Reviewing a minibinder design for a bacterial aldolase, one change at a time

The target is 2-dehydro-3-deoxy-phosphogluconate aldolase from bacteria, and the sequence used may be one domain of it.

Target sequence: MTISPKAASLRAREICALAPIVPVLVVDDVTTARPLAEALIAGGLPSLEVTLRTPAAIEVIRVMSGVPDGHVGAGTLITPEDVRAAKEAGATFGASPGATDELLAACEAEDFPLLPGGRD

Starting binder design, a minibinder of 69 residues: SKKTKKKLKKIFKILEKLQKKGILGSVWILEPIPNPDPDSDPIYRIELKLDKKPFKENIKEAFSFILKQ

Modelled complex:
Amino acid sequence: MTISPKAASLRAREICALAPIVPVLVVDDVTTARPLAEALIAGGLPSLEVTLRTPAAIEVIRVMSGVPDGHVGAGTLITPEDVRAAKEAGATFGASPGATDELLAACEAEDFPLLPGGRD
Amino acid sequence: SKKTKKKLKKIFKILEKLQKKGILGSVWILEPIPNPDPDSDPIYRIELKLDKKPFKENIKEAFSFILKQ
Repeated sequence: MTISPKAASLRAREICALAPIVPVLVVDDVTTARPLAEALIAGGLPSLEVTLRTPAAIEVIRVMSGVPDGHVGAGTLITPEDVRAAKEAGATFGASPGATDELLAACEAEDFPLLPGGRD
Repeated sequence: SKKTKKKLKKIFKILEKLQKKGILGSVWILEPIPNPDPDSDPIYRIELKLDKKPFKENIKEAFSFILKQ
């Protein structure tokens, strides 16, 4: 059963509300991913948003998803392929600078919570 | 709130430690997320870029801005 866009947005915001700050991570070097995630999670920032703006981003998500007690999301989602790749890598929520109907439908089909905002 | 300010100060110290180690580079404030509880502070998104450029002022400015809210 898929969740409605409103319920998906609430789920994404609930994940992000685990701390007063969500770090949005721009990571070019995947070797830094695990120590960075460990430090942020241990420091009280369990919700991490990894942007897809770098070529390493999907692998960064995969590495960070292996760190316990964290919730890794994907930022800068644009296409349905971005949603599938991020979810396959272990991301559990996402954000988009401008969600199209196509992107929203993809998130719904994958039961992938998407943060509000960035809509037309 | 006072609880949010205490958490933010602890988080700021962690970010400063990462910067000293050269792990954390640039910091930018992004559009906040509405809190599911409308009586709570918004959730701030801060962009962290892992580069080697010094940006001491950016971290302090970002946290001063957030703490003033």

Every structure and every binding outcome described here was computed, not measured, so "binding" always means a prediction.

The first variant made one change, P54V, in the binder loop just ahead of its second helix. It was predicted to bind more tightly than the starting design. Pro54 had made no lasting contact with the target, and Val54 only grazed the target's Thr32. More moved around it: the binder's Leu50 and Ile59 now packed against Thr32, while Ile11 shifted from Pro20 and Leu45 to Ile21, and Ile14 let go of Gly43. The gain may owe more to these neighbours than to valine's own light touch, though the contacts do not settle it. P54V was carried forward as the current lead.

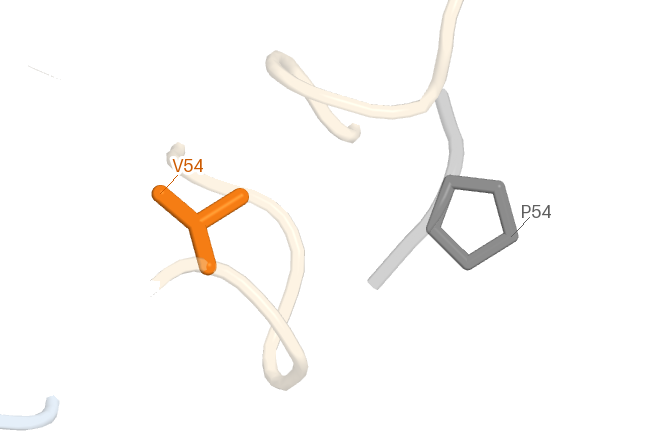
Close-up of P54V, with the old side chain in gray and the new one in orange, the old binder laid onto the new pose; target residues would be blue, but none is close enough to be drawn. These views use one predicted model apiece and draw its polar contacts as dashes; the text counts only contacts that most of the models share.

Next came N35D, in the loop that runs along the target's first helix. This variant scored level with the current lead. Asn35 had lightly touched the target's Arg13 and Ala17, whereas Asp35 formed a salt bridge with Arg13, a natural pairing of opposite charges. In exchange, the binder's Pro34 lost its packing on Arg13, and Pro36 lost its packing on Leu10 and Arg13. The new charge pair was probably offset by that lost packing. Asn35 stayed.

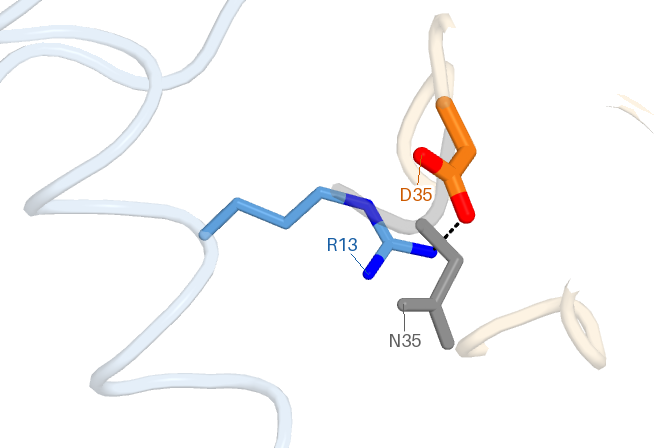
Close-up of N35D, with the old binder laid onto the new pose and the target's Arg13 drawn.

K49T altered the binder's second strand, which lies alongside a strand of the target. The change was predicted to leave binding about where it was. Lys49 had packed on the target's Val26, and the shorter, uncharged Thr49 did the same. With that one contact preserved, a level result is unsurprising. The lead kept Lys49.

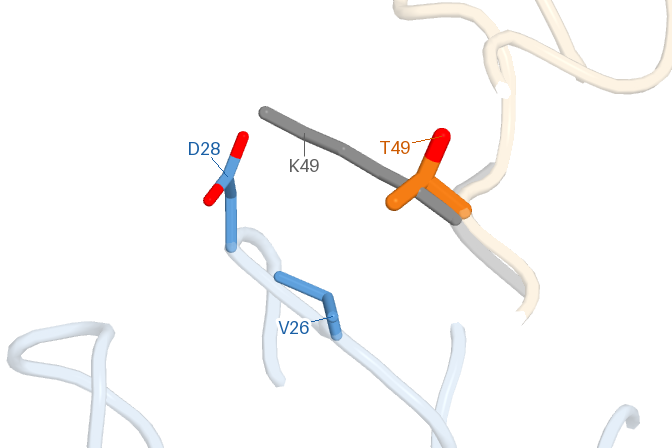
Close-up of K49T, with the target's Val26 and Asp28 drawn.

The variant I59L exchanged one apolar side chain for another of the same size on the binder's second helix. The modelled interaction was about as strong as the lead's. Ile59 had packed on the target's Thr32, Pro35 and Leu36, but Leu59 made only slight contact with Leu36 and Ala39, and the binder's Leu50 lost Thr32 as well. Those thinner contacts would suggest a weaker result, so they do not explain the tie. Ile59 remained in the lead.

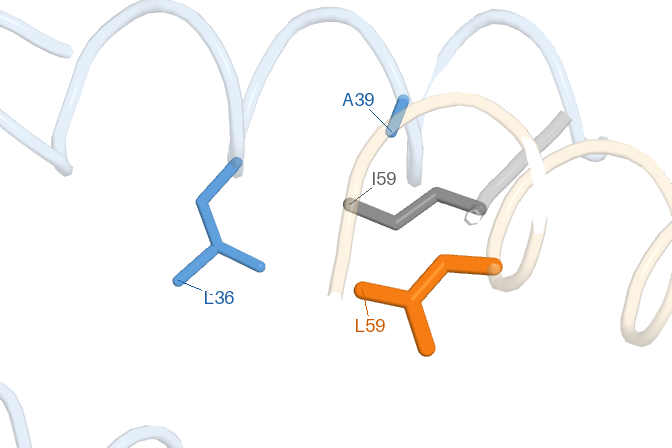
Close-up of I59L, with the old binder laid onto the new pose and the target's Leu36 and Ala39 drawn.

L67Q put a polar side chain near the end of the same helix. It, too, scored about the same as the current lead. Leu67 had packed on the target's Leu40 and Gly43; Gln67 kept Gly43 and exchanged Leu40 for Ala42. The target surface here appears to accept either an apolar or an uncharged polar side chain. The change was not carried forward.

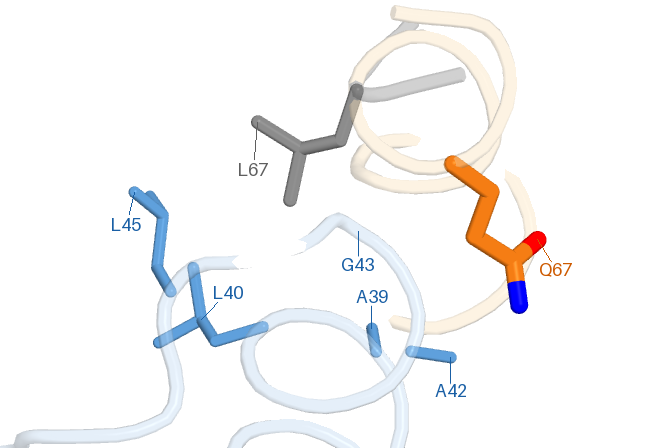
Close-up of L67Q, with the target's Ala39, Leu40, Ala42, Gly43 and Leu45 drawn.

Two changes were then made together: P42Q, in the loop before the second strand, and R45S, within that strand. The pair was predicted to bind more weakly than the lead. Pro42 had brushed the target's Pro20, while Arg45 had packed on Val24 and formed a salt bridge with Glu49. Neither replacement could be placed with confidence in the model. Serine carries no charge to pair with Glu49, which may account for part of the loss, but the two changes were not separated. Both original residues were retained.

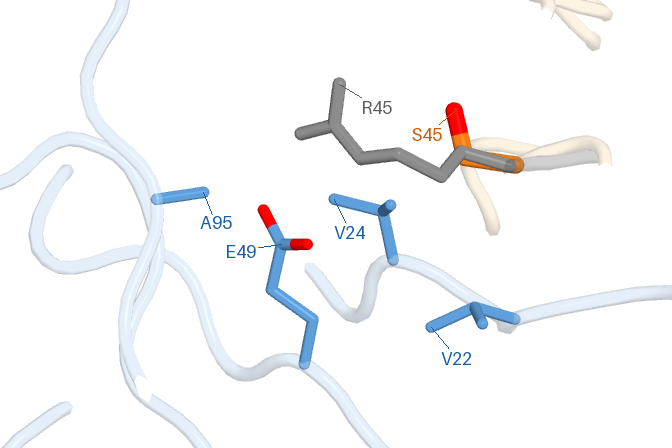
Close-up of R45S, with the target's Val22, Val24, Glu49 and Ala95 drawn.

L8A shortened an apolar side chain on the binder's first helix. The variant scored above the current lead. Leu8 had packed on the target's Ile21, and the much smaller Ala8 still did. Elsewhere, the binder's Ile11 regained its packing on Leu45, and Lys49 formed a salt bridge with Asp28. A smaller side chain may simply have fitted better at this spot. L8A joined P54V in the lead.

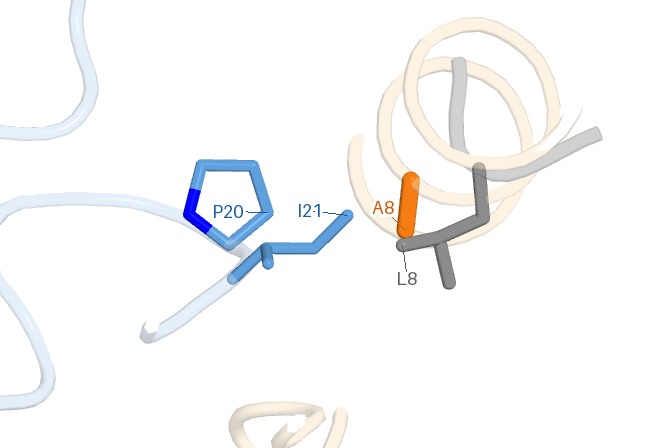
Close-up of L8A, with the target's Pro20 and Ile21 drawn.

With Lys49 now paired to Asp28, the next variant combined K49V and L50I, neighbours on the second strand. Together they were predicted to impair binding. Val49 still packed on Val26 but lost the salt bridge, since valine has no charge to offer Asp28. Ile50 gave up Thr32, kept Leu36, and added packing on Val27 and a backbone-to-backbone hydrogen bond with Val26. The binder's Lys52 also gained packing and a salt bridge with Asp29, and Phe55 gained packing on Leu36. The lost pairing with Asp28 may have outweighed these gains, but the shares of the two changes cannot be told apart. The lead was unchanged.

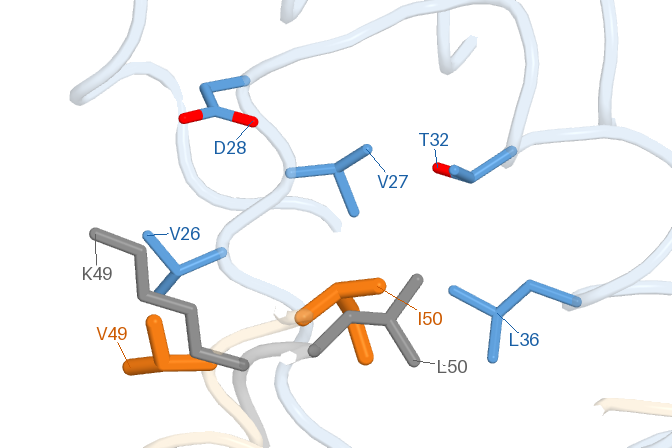
Close-up of K49V and L50I, with the target's Val26, Val27, Asp28, Thr32 and Leu36 drawn.

A8K and F63I were introduced together, one on each binder helix. The modelled interaction became far weaker than the lead's. Ala8 had packed on the target's Ile21, and Lys8 held no steady contact. Phe63 had packed on Leu36, Ala39 and Leu40; Ile63 kept the last two and lost Leu36. Also gone were Lys7's packing on Pro20, Ile11's on Leu45, and the salt bridge between Lys49 and Asp28. A charged lysine is a poor match for apolar Ile21, and isoleucine covers less surface than phenylalanine, but the pair leaves the blame undivided. Ala8 and Phe63 were kept.

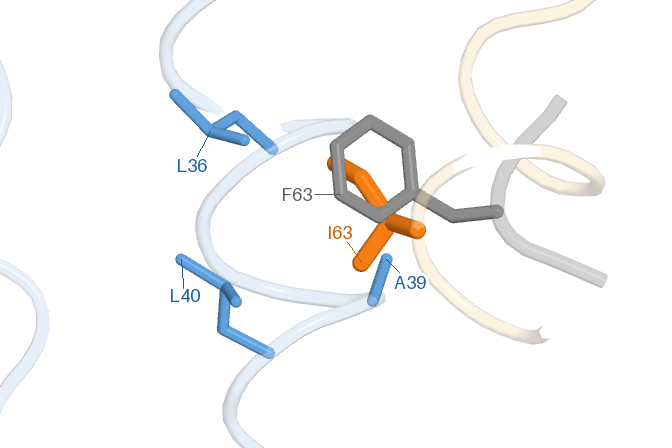
Close-up of F63I, with the target's Leu36, Ala39 and Leu40 drawn.

R45K then tested a different positive side chain on the second strand. It was predicted to bind about as well as the current lead. Lys45 reproduced what Arg45 had done, packing on the target's Val24 and forming a salt bridge with Glu49, and the binder's Ile66 picked up packing on Gly43. Keeping the positive charge probably kept the pairing. Arg45 nevertheless stayed in the lead.

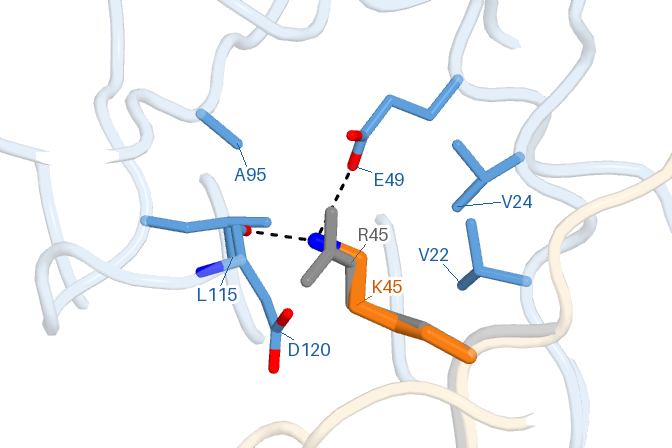
Close-up of R45K, with the target's Val22, Val24, Glu49, Ala95, Leu115 and Asp120 drawn.

The following variant paired I46A, on the second strand, with K56A, at the second helix. It was predicted to improve binding over the lead. Ile46 had packed on the target's Ile21; Ala46 lost that packing but kept the backbone-to-backbone hydrogen bonds with Val22 and Val24. Lys56 had packed on Thr31, and Ala56 made only passing contact with Thr31 and Pro35. Around them, Ile11 regained Pro20, Phe12 reached Ile21 and Ile43 reached Arg13, while Ala8 lost Ile21 and Ile33 lost Arg13 and Cys16. Trimming bulk may have let neighbouring apolar side chains settle, but neither change can be credited alone. Both were carried forward, alongside P54V and L8A.

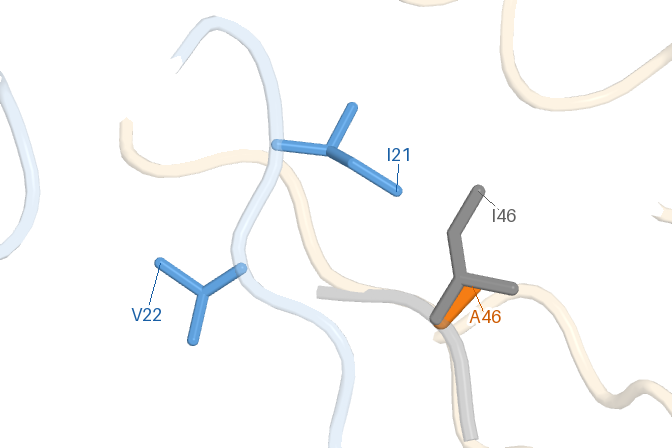
Close-up of I46A, with the target's Ile21 and Val22 drawn.

On this new lead, E47D shortened an acidic side chain in the second strand, and A56K restored the lysine at position 56. The variant was predicted to bind far more weakly. Glu47 had packed on the target's Val24 and Val26 and formed a salt bridge with Arg53. Asp47 held none of this, Lys56 made no lasting contact either, and the binder settled in a different pose. Aspartate has the same charge but a shorter reach, which may have cost the pairing with Arg53; the effect of A56K remains unknown. The lead stayed as it was.

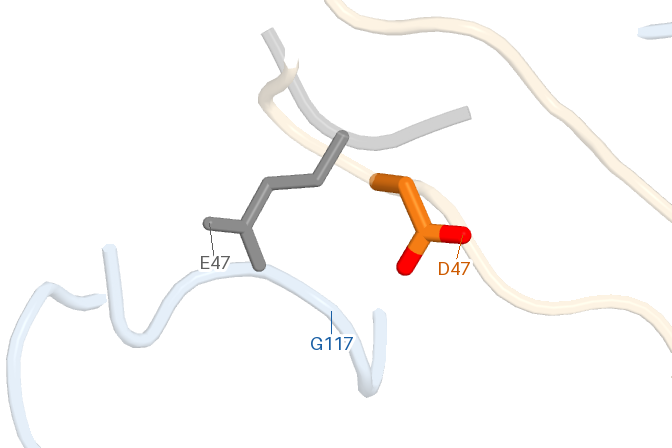
Close-up of E47D, with the old binder laid onto the new pose and the target's Gly117 drawn.

E47K changed the same position alone, reversing its charge. This variant scored far below the current lead. Lys47 lost the packing on Val24 and Val26 and the salt bridge with Arg53, and again the modelled pose was a different one. Two positive side chains repel, so lysine is a likely misfit opposite Arg53. Glu47 was retained.

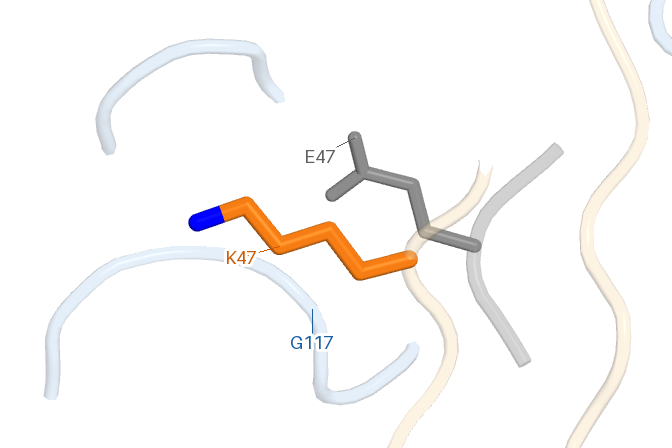
Close-up of E47K, with the old binder laid onto the new pose and the target's Gly117 drawn.

R45K was made again, this time on the lead carrying Ala46 and Ala56. Here the modelled interaction got much weaker. Lys45 kept its salt bridge with Glu49 but moved its packing from Val24 to Leu115. The pose shifted, the binder's Tyr44 lost Ile21, and Glu47 lost Val24. Since the same change had been neutral on the earlier lead, positive charge alone seems insufficient, and the tolerance for lysine depends on the surrounding residues. Arg45 stayed.

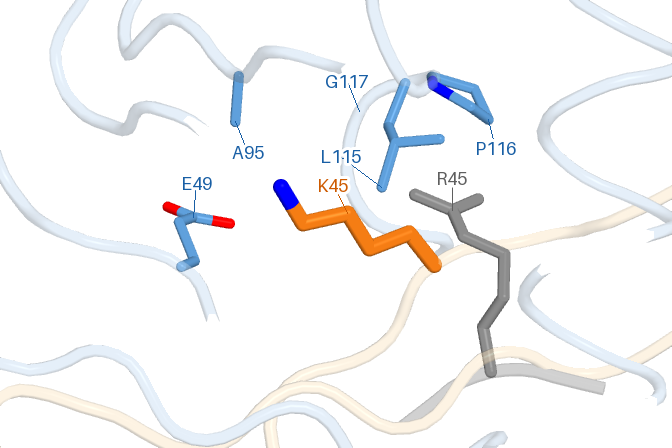
Close-up of R45K on the later lead, with the old binder laid onto the new pose and the target's Glu49, Ala95, Leu115, Pro116 and Gly117 drawn.

L15F, on the first helix, and I43V, in the loop before the second strand, were tried together. The pair left predicted binding essentially unchanged. Leu15 had just touched the target's Ile21, while the larger Phe15 packed on both Ile21 and Leu45. Val43, smaller than isoleucine, kept Cys16 but lost Arg13. Gains at one site may have balanced losses at the other, although the separate effects are unknown. Neither change was adopted.

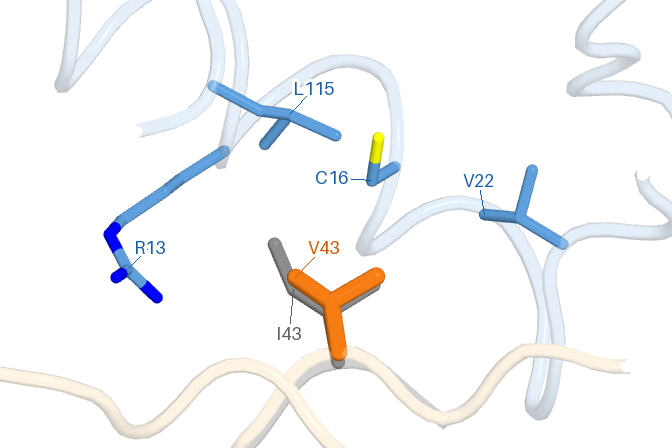
Close-up of I43V, with the target's Arg13, Cys16, Val22 and Leu115 drawn.

L48M placed a longer, more flexible apolar side chain in the middle of the second strand. It was predicted to bind far more weakly than the lead. Leu48 had packed on the target's Leu25, and its backbone had hydrogen-bonded with the backbone of Val24 and Val26. Met48 had only a faint contact with Ile21, in a different pose. Methionine's flexibility may make it a poorer anchor here, but the contacts do not show why the whole pose changed. Leu48 was kept.

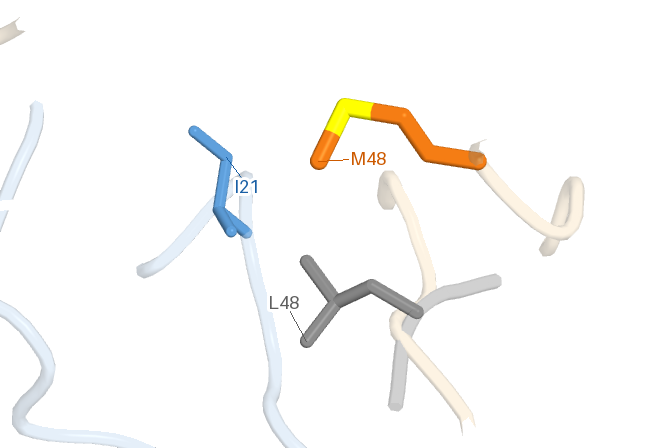
Close-up of L48M, with the old binder laid onto the new pose and the target's Ile21 drawn.

I33M made a similar exchange in the loop between the binder's strands. The variant scored far below the current lead. Ile33 had packed on the target's Leu115; Met33 found no steady partner, and the pose was again different. Both side chains are apolar, so the difference probably lies in shape and flexibility rather than polarity. Ile33 remained.

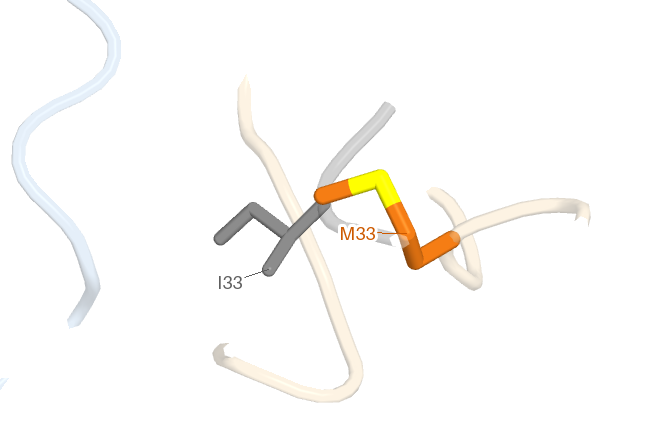
Close-up of I33M, with the old binder laid onto the new pose and no target residue close enough to be drawn.

I59Y returned to the second helix with a large aromatic side chain. It was predicted to bind more weakly than the lead. Ile59 had packed on the target's Thr32, Pro35 and Leu36, but Tyr59 kept only Leu36, and the binder's Ile11 lost Leu45. Tyrosine's bulk and its polar hydroxyl may suit this mostly apolar patch less well than isoleucine does. The lead kept Ile59.

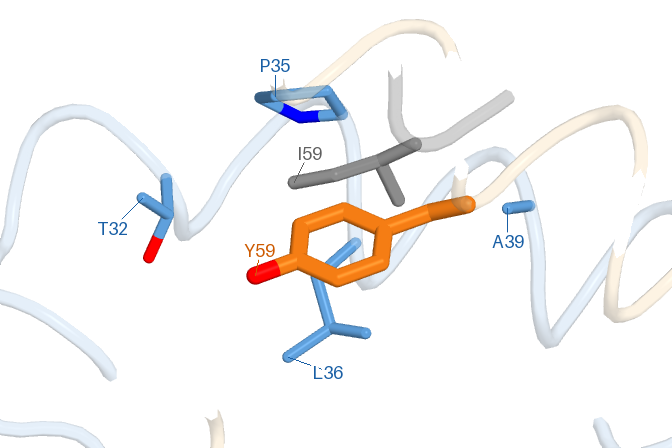
Close-up of I59Y, with the target's Thr32, Pro35, Leu36 and Ala39 drawn.

The overall best design therefore carries P54V, L8A, I46A and K56A, and is predicted to bind far more tightly than the starting design.

Final binder design: SKKTKKKAKKIFKILEKLQKKGILGSVWILEPIPNPDPDSDPIYRAELKLDKKVFAENIKEAFSFILKQ

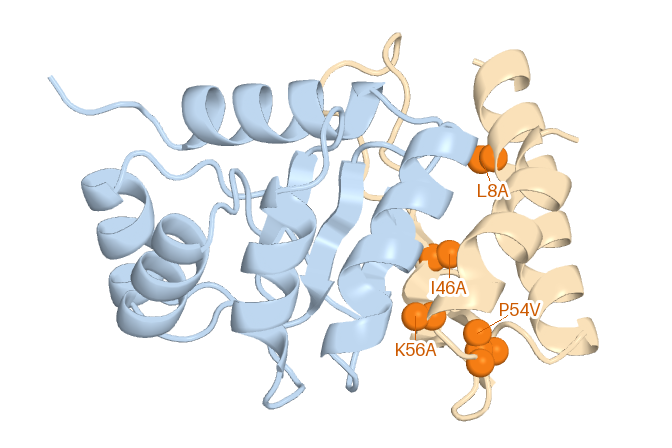
The whole final complex, with the target in pale blue, the binder in pale orange, and the side chains that differ from the start shown as orange spheres.

For this target, the predictions favor a binder whose second strand pairs with the target's Val22 to Val26 strand and carries well-matched charges. Position 47 calls for glutamate, long enough to reach Arg53: lysine there was far worse, as was aspartate, although that variant also carried A56K. Position 45 calls for a positive side chain facing Glu49, with arginine the safer choice, because lysine was neutral on one lead and far worse on another. Lysine at 49 can pair with Asp28; threonine was tolerated before that pairing appeared, and valine did worse alongside L50I.

Apolar anchors matter too. The predictions favor leucine at 48 and isoleucine at 33, with methionine avoided at both. At 59, isoleucine and leucine did about equally well, and tyrosine did worse. Phenylalanine at 63 covers Leu36, Ala39 and Leu40 and is worth keeping, though isoleucine was tested only together with A8K.

Small side chains are favored in places. Alanine at 8 beat leucine, and lysine there is best avoided, with the same doubt about its partner change. Alanines at 46 and 56 helped as a pair, so their separate value is open. Valine at 54 was favored over proline. Positions 35 and 67 look more forgiving: aspartate and glutamine, respectively, were neutral there.